User: The target is GPN-loop GTPase 3 from flowering plants (Mesangiospermae), possibly just one domain: MGYAQLVIGPAGSGKSTYCSSLYQHCETVGRTIHMVNLDPAAEHFSYPVSTDIRELISLDDVMEELGMGPNGGLIYCMEHLEDNLDDWLDEQLEGYLDDDYLVFDCPGNFLYSCLCVLNVVVGYVELDYYSYHTWP

The starting nanobody is: EVQLVESGGGLVQPGGSLRLSCAASDYIGEYYAEGWYRQAPGKGREFVAAILKRGRPIYADSVKGRFTISRDNSKNTVYLQMNSLRAEDTAVYYCAAHRIRRSSSSYWGQGTQVTVSS

Folding the sequences together gives this model.
Amino acid sequence: MGYAQLVIGPAGSGKSTYCSSLYQHCETVGRTIHMVNLDPAAEHFSYPVSTDIRELISLDDVMEELGMGPNGGLIYCMEHLEDNLDDWLDEQLEGYLDDDYLVFDCPGNFLYSCLCVLNVVVGYVELDYYSYHTWP
Amino acid sequence: EVQLVESGGGLVQPGGSLRLSCAASDYIGEYYAEGWYRQAPGKGREFVAAILKRGRPIYADSVKGRFTISRDNSKNTVYLQMNSLRAEDTAVYYCAAHRIRRSSSSYWGQGTQVTVSS
């Protein structure tokens, strides 16, 4: 049985700093944690990413190859995720241990991404709670 | 292999309308965006509009409100209704179908000329 946390918040809410602090704390106490990026528009991370949605679809690739603007490109990414996230994430998670701690770094428009993640994770691990974090 | 054939181009006066069609020779599988690009003389190819698998349309800012993209799945055909045409809409219009990531593939039509002129 594993544990999962969804980290949700708008851009600039301290979400990246929270994820970095959580990773560092888990390293200090010796707890294995896997950071999962679910934002196809993510640029860089201050923590190691074990599973990265940009390997499935990235906004930069969509804008460059299709010529769409950022808003249209993000819509494309989200529909692509809705169709493909279940199978891709299931494949990615097969390698994790039963006691692993997964943290999902969700995009700023989190509602859509959270529903996709919830549909996958419910069949895999017991999801104990949602968490929304605003930097204090 | 999928082939795309455009039709419906022609000469039209400013303010006029045209409807472009793009017929596909076979069903384009999941994850494809089907849409339209255009290339004016001396310019690069630019995005015009696309319709996603679930039917969501995406438009370039320059055509939003004037152009409407739609799809008839029973005919494997995508349409571009172009209203309120302007001289700057003059271009060769290409139909395209795309898949992104790792095994990116694109299918392109041969193009149809649209000329907006008095």

Where does it sit?

Model: On a mostly helical surface. The nanobody's framework and CDR3 cover target Leu66, while CDR1 and CDR2 approach target Tyr76 and the acidic Glu79, Glu82 and Asp83. Numbering is sequential along each chain, not an antibody scheme. All structures and effects here come from comparing computed predictions, not from measurement.

User: With that design as the baseline, what does Y31N+H98E do?

Model: By the model, this mutant is much less likely to bind. Binder Tyr31 hydrogen-bonds to target Asn84, and binder His98 rests on target Leu66. No reliable pose emerges without them; losing both rings and adding an acid near an acidic surface may be responsible.

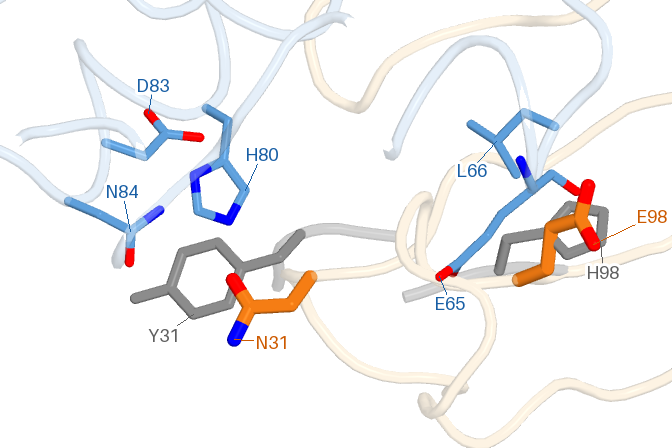
Y31N+H98E near target Leu66, Asp83 and Asn84, with old side chains gray, new ones orange and target residues blue, as throughout. The close-ups each come from a single predicted structure, whose polar contacts are dashed; the text counts only contacts that most of the models share.

User: And Y31H+I58V?

Model: Binding is predicted to be less likely. Both side chains shrink, possibly loosening binder position 31 from target Asp83 and Asn84, and position 58 from target Met68 and Gly72. The mutant's placement is too uncertain to check.

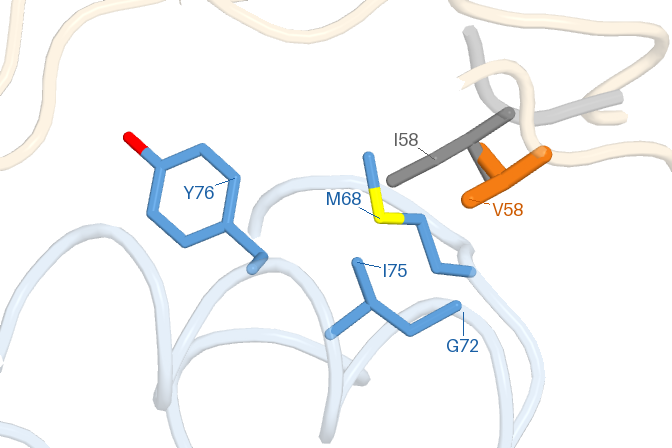
I58V beside target Met68 and Gly72.

User: What about L52F+S104T?

Model: The model finds it less likely to bind and cannot place it firmly. Binder Leu52 lies against target Ile75, Tyr76 and Glu79, where phenylalanine may be too bulky. Threonine could also disturb binder Ser104's hydrogen bond to target Glu65.

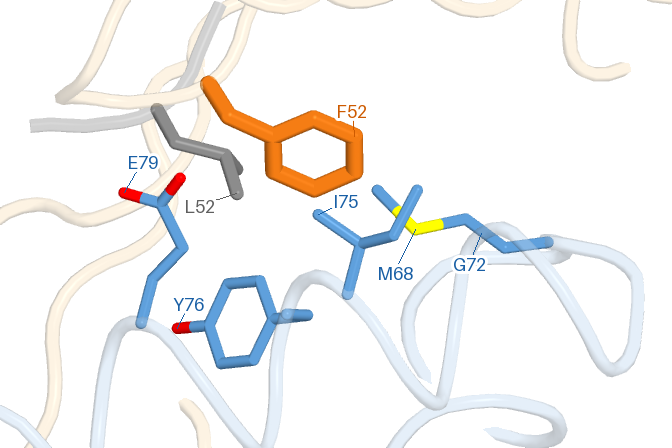
L52F beside target Ile75, Tyr76 and Glu79.

User: L52I+I100M?

Model: Much less likely to bind, by the model, with no dependable pose. Binder Ile100 nestles among target Ile57, Glu65, Leu66 and Tyr76. Both mutations stay hydrophobic, so shape may be the problem.

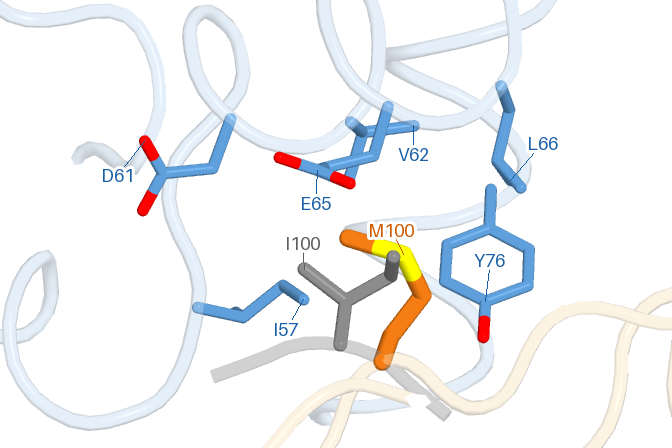
I100M among target Ile57, Leu66 and Tyr76.

User: How does R54G+I100T fare?

Model: Its predicted chance of binding falls sharply. Glycine cannot make binder Arg54's salt bridges to target Glu82 and Asp83, and threonine puts a hydroxyl by target Leu66. Either could explain why no clear pose remains.

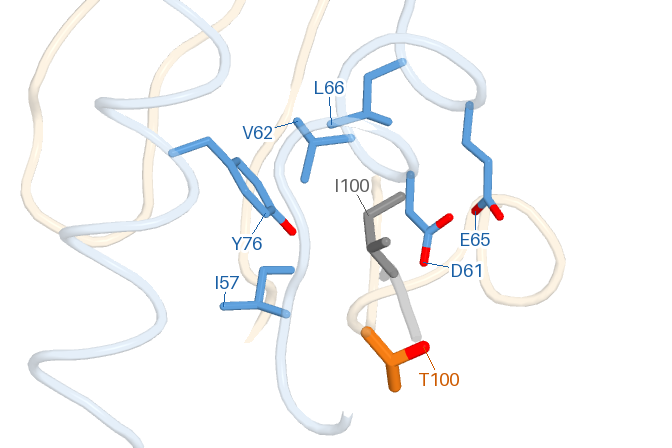
I100T near target Leu66 and Tyr76.

User: Y32L+L52V?

Model: This mutant is more likely to bind, by the model, and becomes the baseline. Binder Tyr32 had no consistent contact, whereas Leu32 meets target Tyr76 and His80. Binder Val52 keeps only target Glu79, which now also touches binder Lys53 and gains a salt bridge and backbone hydrogen bond from binder Arg54. The smaller side chains may let CDR2 settle closer.

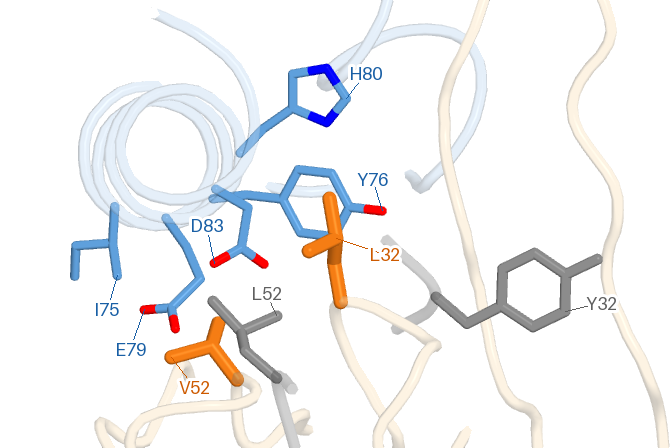
Y32L+L52V with target Tyr76, Glu79 and His80.

User: Next, L32N+S104A?

Model: The model rates binding much less likely and offers no trustworthy pose. Binder Ser104 now only grazes target Glu65, so the likelier cause is polar asparagine replacing binder Leu32 against the rings of target Tyr76 and His80.

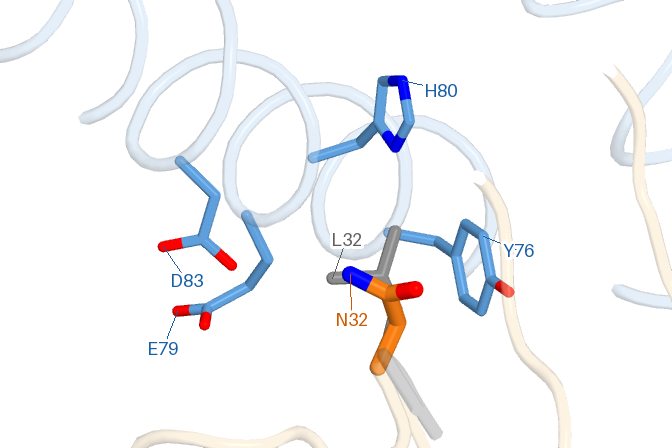
L32N beside target Tyr76 and His80.

User: K53H+S104T?

Model: Binding becomes far less likely in the prediction, and the placement is unresolved. Binder Lys53 pairs with target Asp83, a salt bridge that shorter, mostly neutral histidine probably cannot sustain. The threonine's share is unknown.

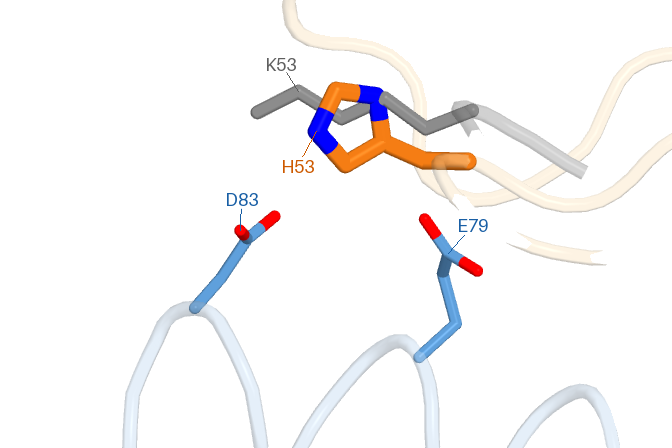
K53H near target Glu79 and Asp83.

User: What about K53H+R54N?

Model: That is also much less likely to bind, by the model. No convincing pose appears, plausibly because the binder gives up both positive charges facing target Glu79, Glu82 and Asp83.

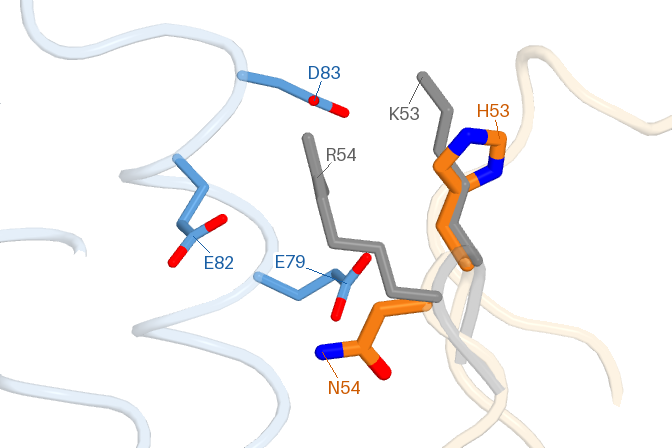
K53H+R54N facing target Glu79, Glu82 and Asp83.

User: P57L+S103L?

Model: The model makes this one more likely to bind, so it is the new baseline. Binder position 57 only brushes target Ile75, before and after. Binder Leu103 reaches target Glu65, where serine had no lasting contact, and binder His98 gains target Tyr76. Added nonpolar packing may help, though neither mutation is tested alone.

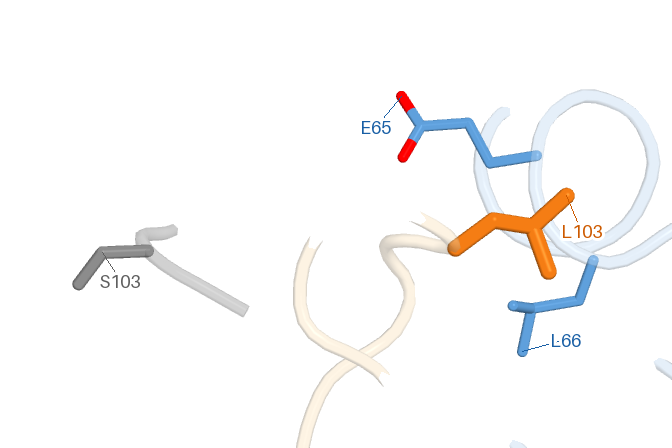
S103L beside target Glu65 and Leu66.

User: V52G+I100S?

Model: Predicted binding is much less likely, with no settled pose. In this baseline, binder Val52 contacts target Ile75 and Glu79, while binder Ile100 just skims target Tyr76. Glycine may leave a gap and loosen CDR2, and serine may alter CDR3.

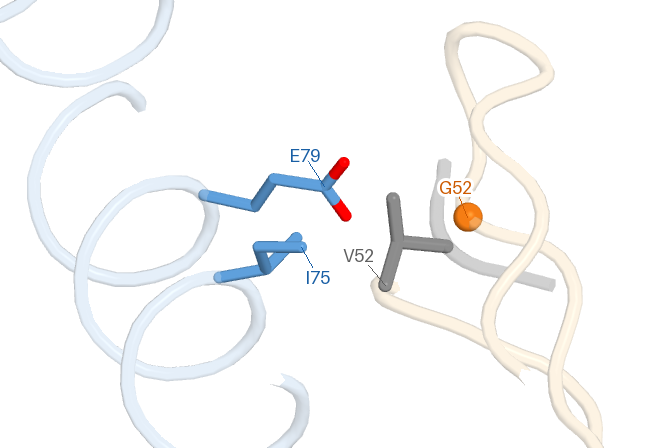
V52G beside target Ile75 and Glu79.

User: V52L+K53R?

Model: It is less likely to bind, by the model. Binder Leu52 regains target Tyr76, and binder Arg53 keeps the bridge to target Asp83 but leaves Glu79. The binder also loses Arg54's bridge to target Glu79 and His98's contact with target Tyr76. New links, from binder Arg56 to target Glu82 and binder Ile100 to target His80, apparently do not compensate.

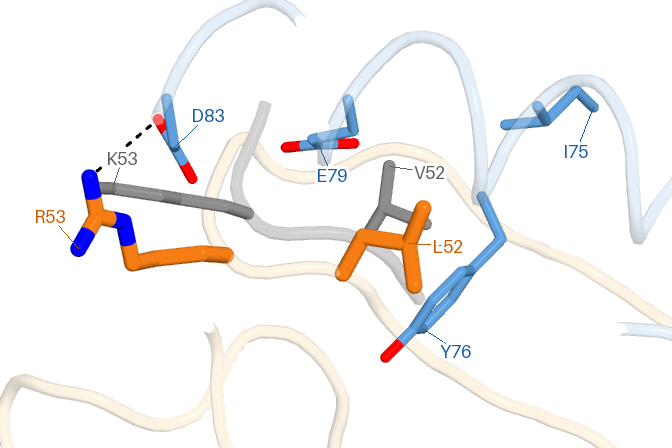
V52L+K53R near target Tyr76, Glu79 and Asp83.

User: K53Y+L57I?

Model: The modelled likelihood of binding drops steeply, leaving the pose undetermined. Binder Leu57 hardly meets the target, so suspicion falls on tyrosine, which cannot replace binder Lys53's charge at target Asp83.

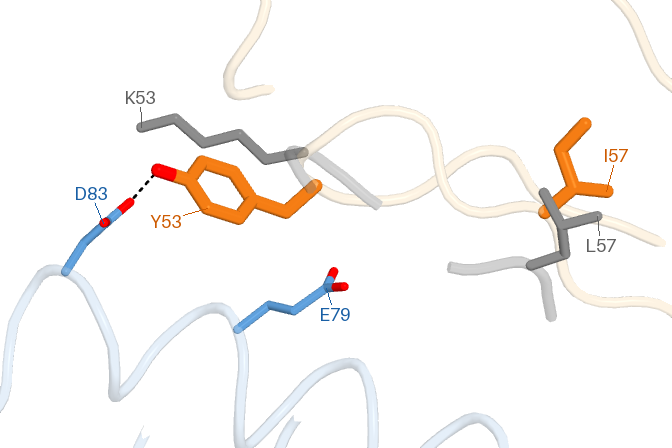
K53Y+L57I with target Glu79 and Asp83.

User: R99G+R101K?

Model: More likely to bind, by the model, and both mutations enter the baseline. Binder position 99 stays marginal at target Tyr76, but Lys101 makes a backbone hydrogen bond to target His80, where arginine had no stable contact. Binder Ile100 gains target Asp83 and a backbone bond to Asn84; binder Lys53 adds one to target Glu79. Glycine's flexibility may let CDR3 rearrange.

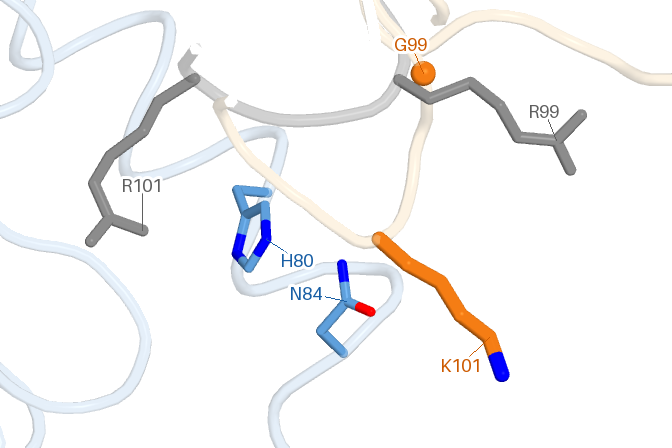
R99G+R101K with target His80 and Asn84.

User: L32W+K101R?

Model: This mutant is predicted to be far less likely to bind and lacks a credible pose. Tryptophan may overcrowd the space binder Leu32 fills among target Tyr76, Glu79 and His80. Restoring binder Arg101 might also disturb the backbone bond to target His80.

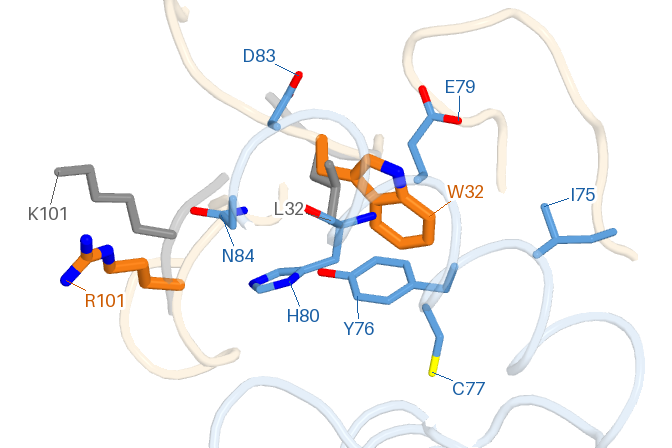
L32W+K101R near target Tyr76, Glu79 and His80.

User: R54E+I100L?

Model: By the model, binding is less likely. Binder Glu54 keeps its backbone bond to target Glu79, but trades salt bridges for likely repulsion. Binder Leu100 only skirts target His80, Asp83 and Asn84, losing isoleucine's backbone bonds. Binder Arg56 picks up a bridge to target Glu79, while binder Lys53 loses its backbone bond there.

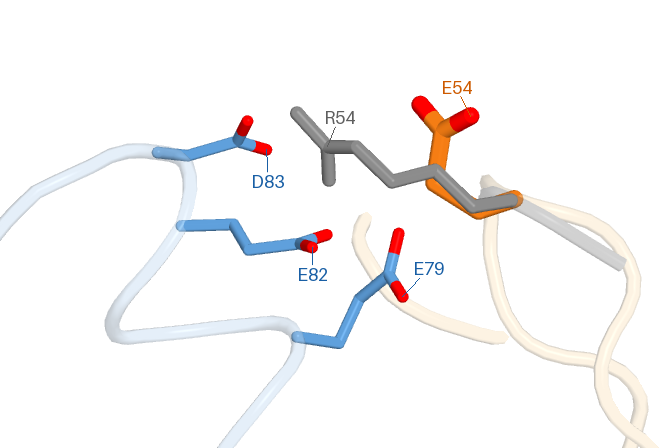
R54E facing target Glu79, Glu82 and Asp83.

User: K53R+R102Y?

Model: It is about as likely to bind, by the model, and the baseline stays. Binder Arg53 preserves the bridge to target Asp83 and the backbone bond to Glu79, suggesting either long cation fits. Binder position 102 makes no regular contact in either form.

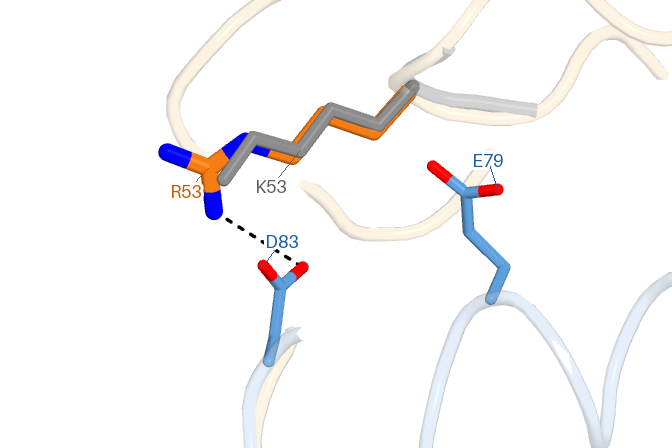
K53R beside target Glu79 and Asp83.

User: V52H+R54K?

Model: The model judges it much less likely to bind, with no firm placement. Histidine may crowd binder Val52's spot by target Glu79. Lysine keeps binder Arg54's charge but may not span target Glu79 and Asp83 as arginine's broad tip does.

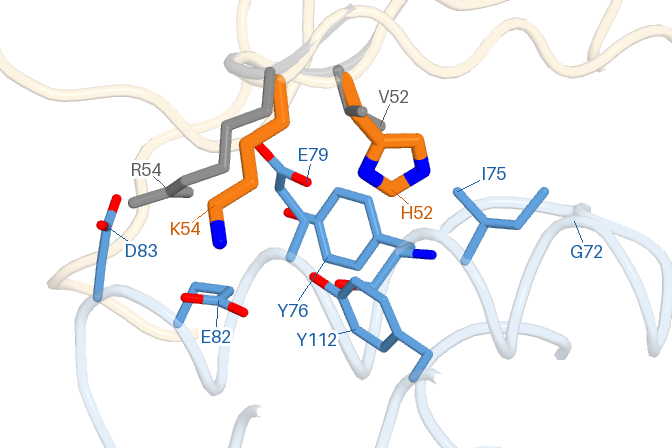
V52H+R54K near target Ile75, Glu79 and Asp83.

User: Which design is best overall?

Model: The one carrying Y32L+L52V+P57L+R99G+R101K+S103L. It has a confidently predicted interface and, by the model, is much more likely to bind than the start: EVQLVESGGGLVQPGGSLRLSCAASDYIGEYLAEGWYRQAPGKGREFVAAIVKRGRLIYADSVKGRFTISRDNSKNTVYLQMNSLRAEDTAVYYCAAHGIKRLSSSYWGQGTQVTVSS

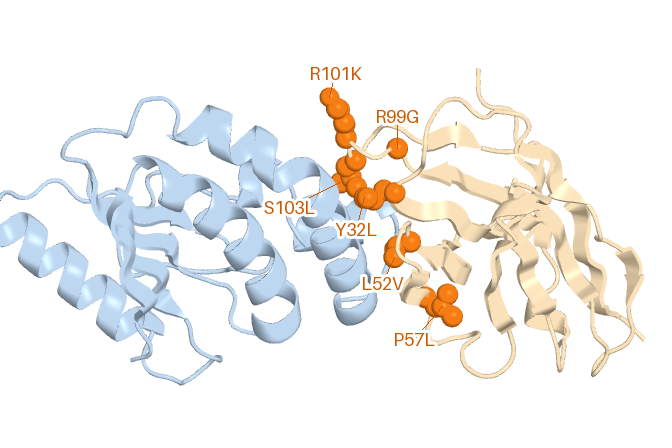
The final complex, target pale blue and binder pale orange, with side chains that differ from the start as orange spheres.

User: So what does this target want?

Model: The predictions favor positive charge against its acidic patch: lysine or arginine at binder 53 and arginine at 54, facing target Glu79 and Asp83. Around target Tyr76, Glu79 and His80, they favor modest aliphatic side chains, binder Leu32 and Val52.

Binder Leu103 ends up covering target Asp61, Val62, Glu65, Leu66 and Tyr76. Binder Tyr37, Phe47, Ile58 and His98 supply further packing around target Leu66 and Met68. With Gly99 in CDR3, the backbones of binder Ile100 and Lys101 bond to target His80, and Ile100's also to Asn84.

The predictions disfavor neutral or acidic residues at binder 53 and 54, bulky rings at 32 and 52, asparagine at 32, glycine at 52, and replacing Ile100. Every mutation came paired, so these single-position preferences remain inferences.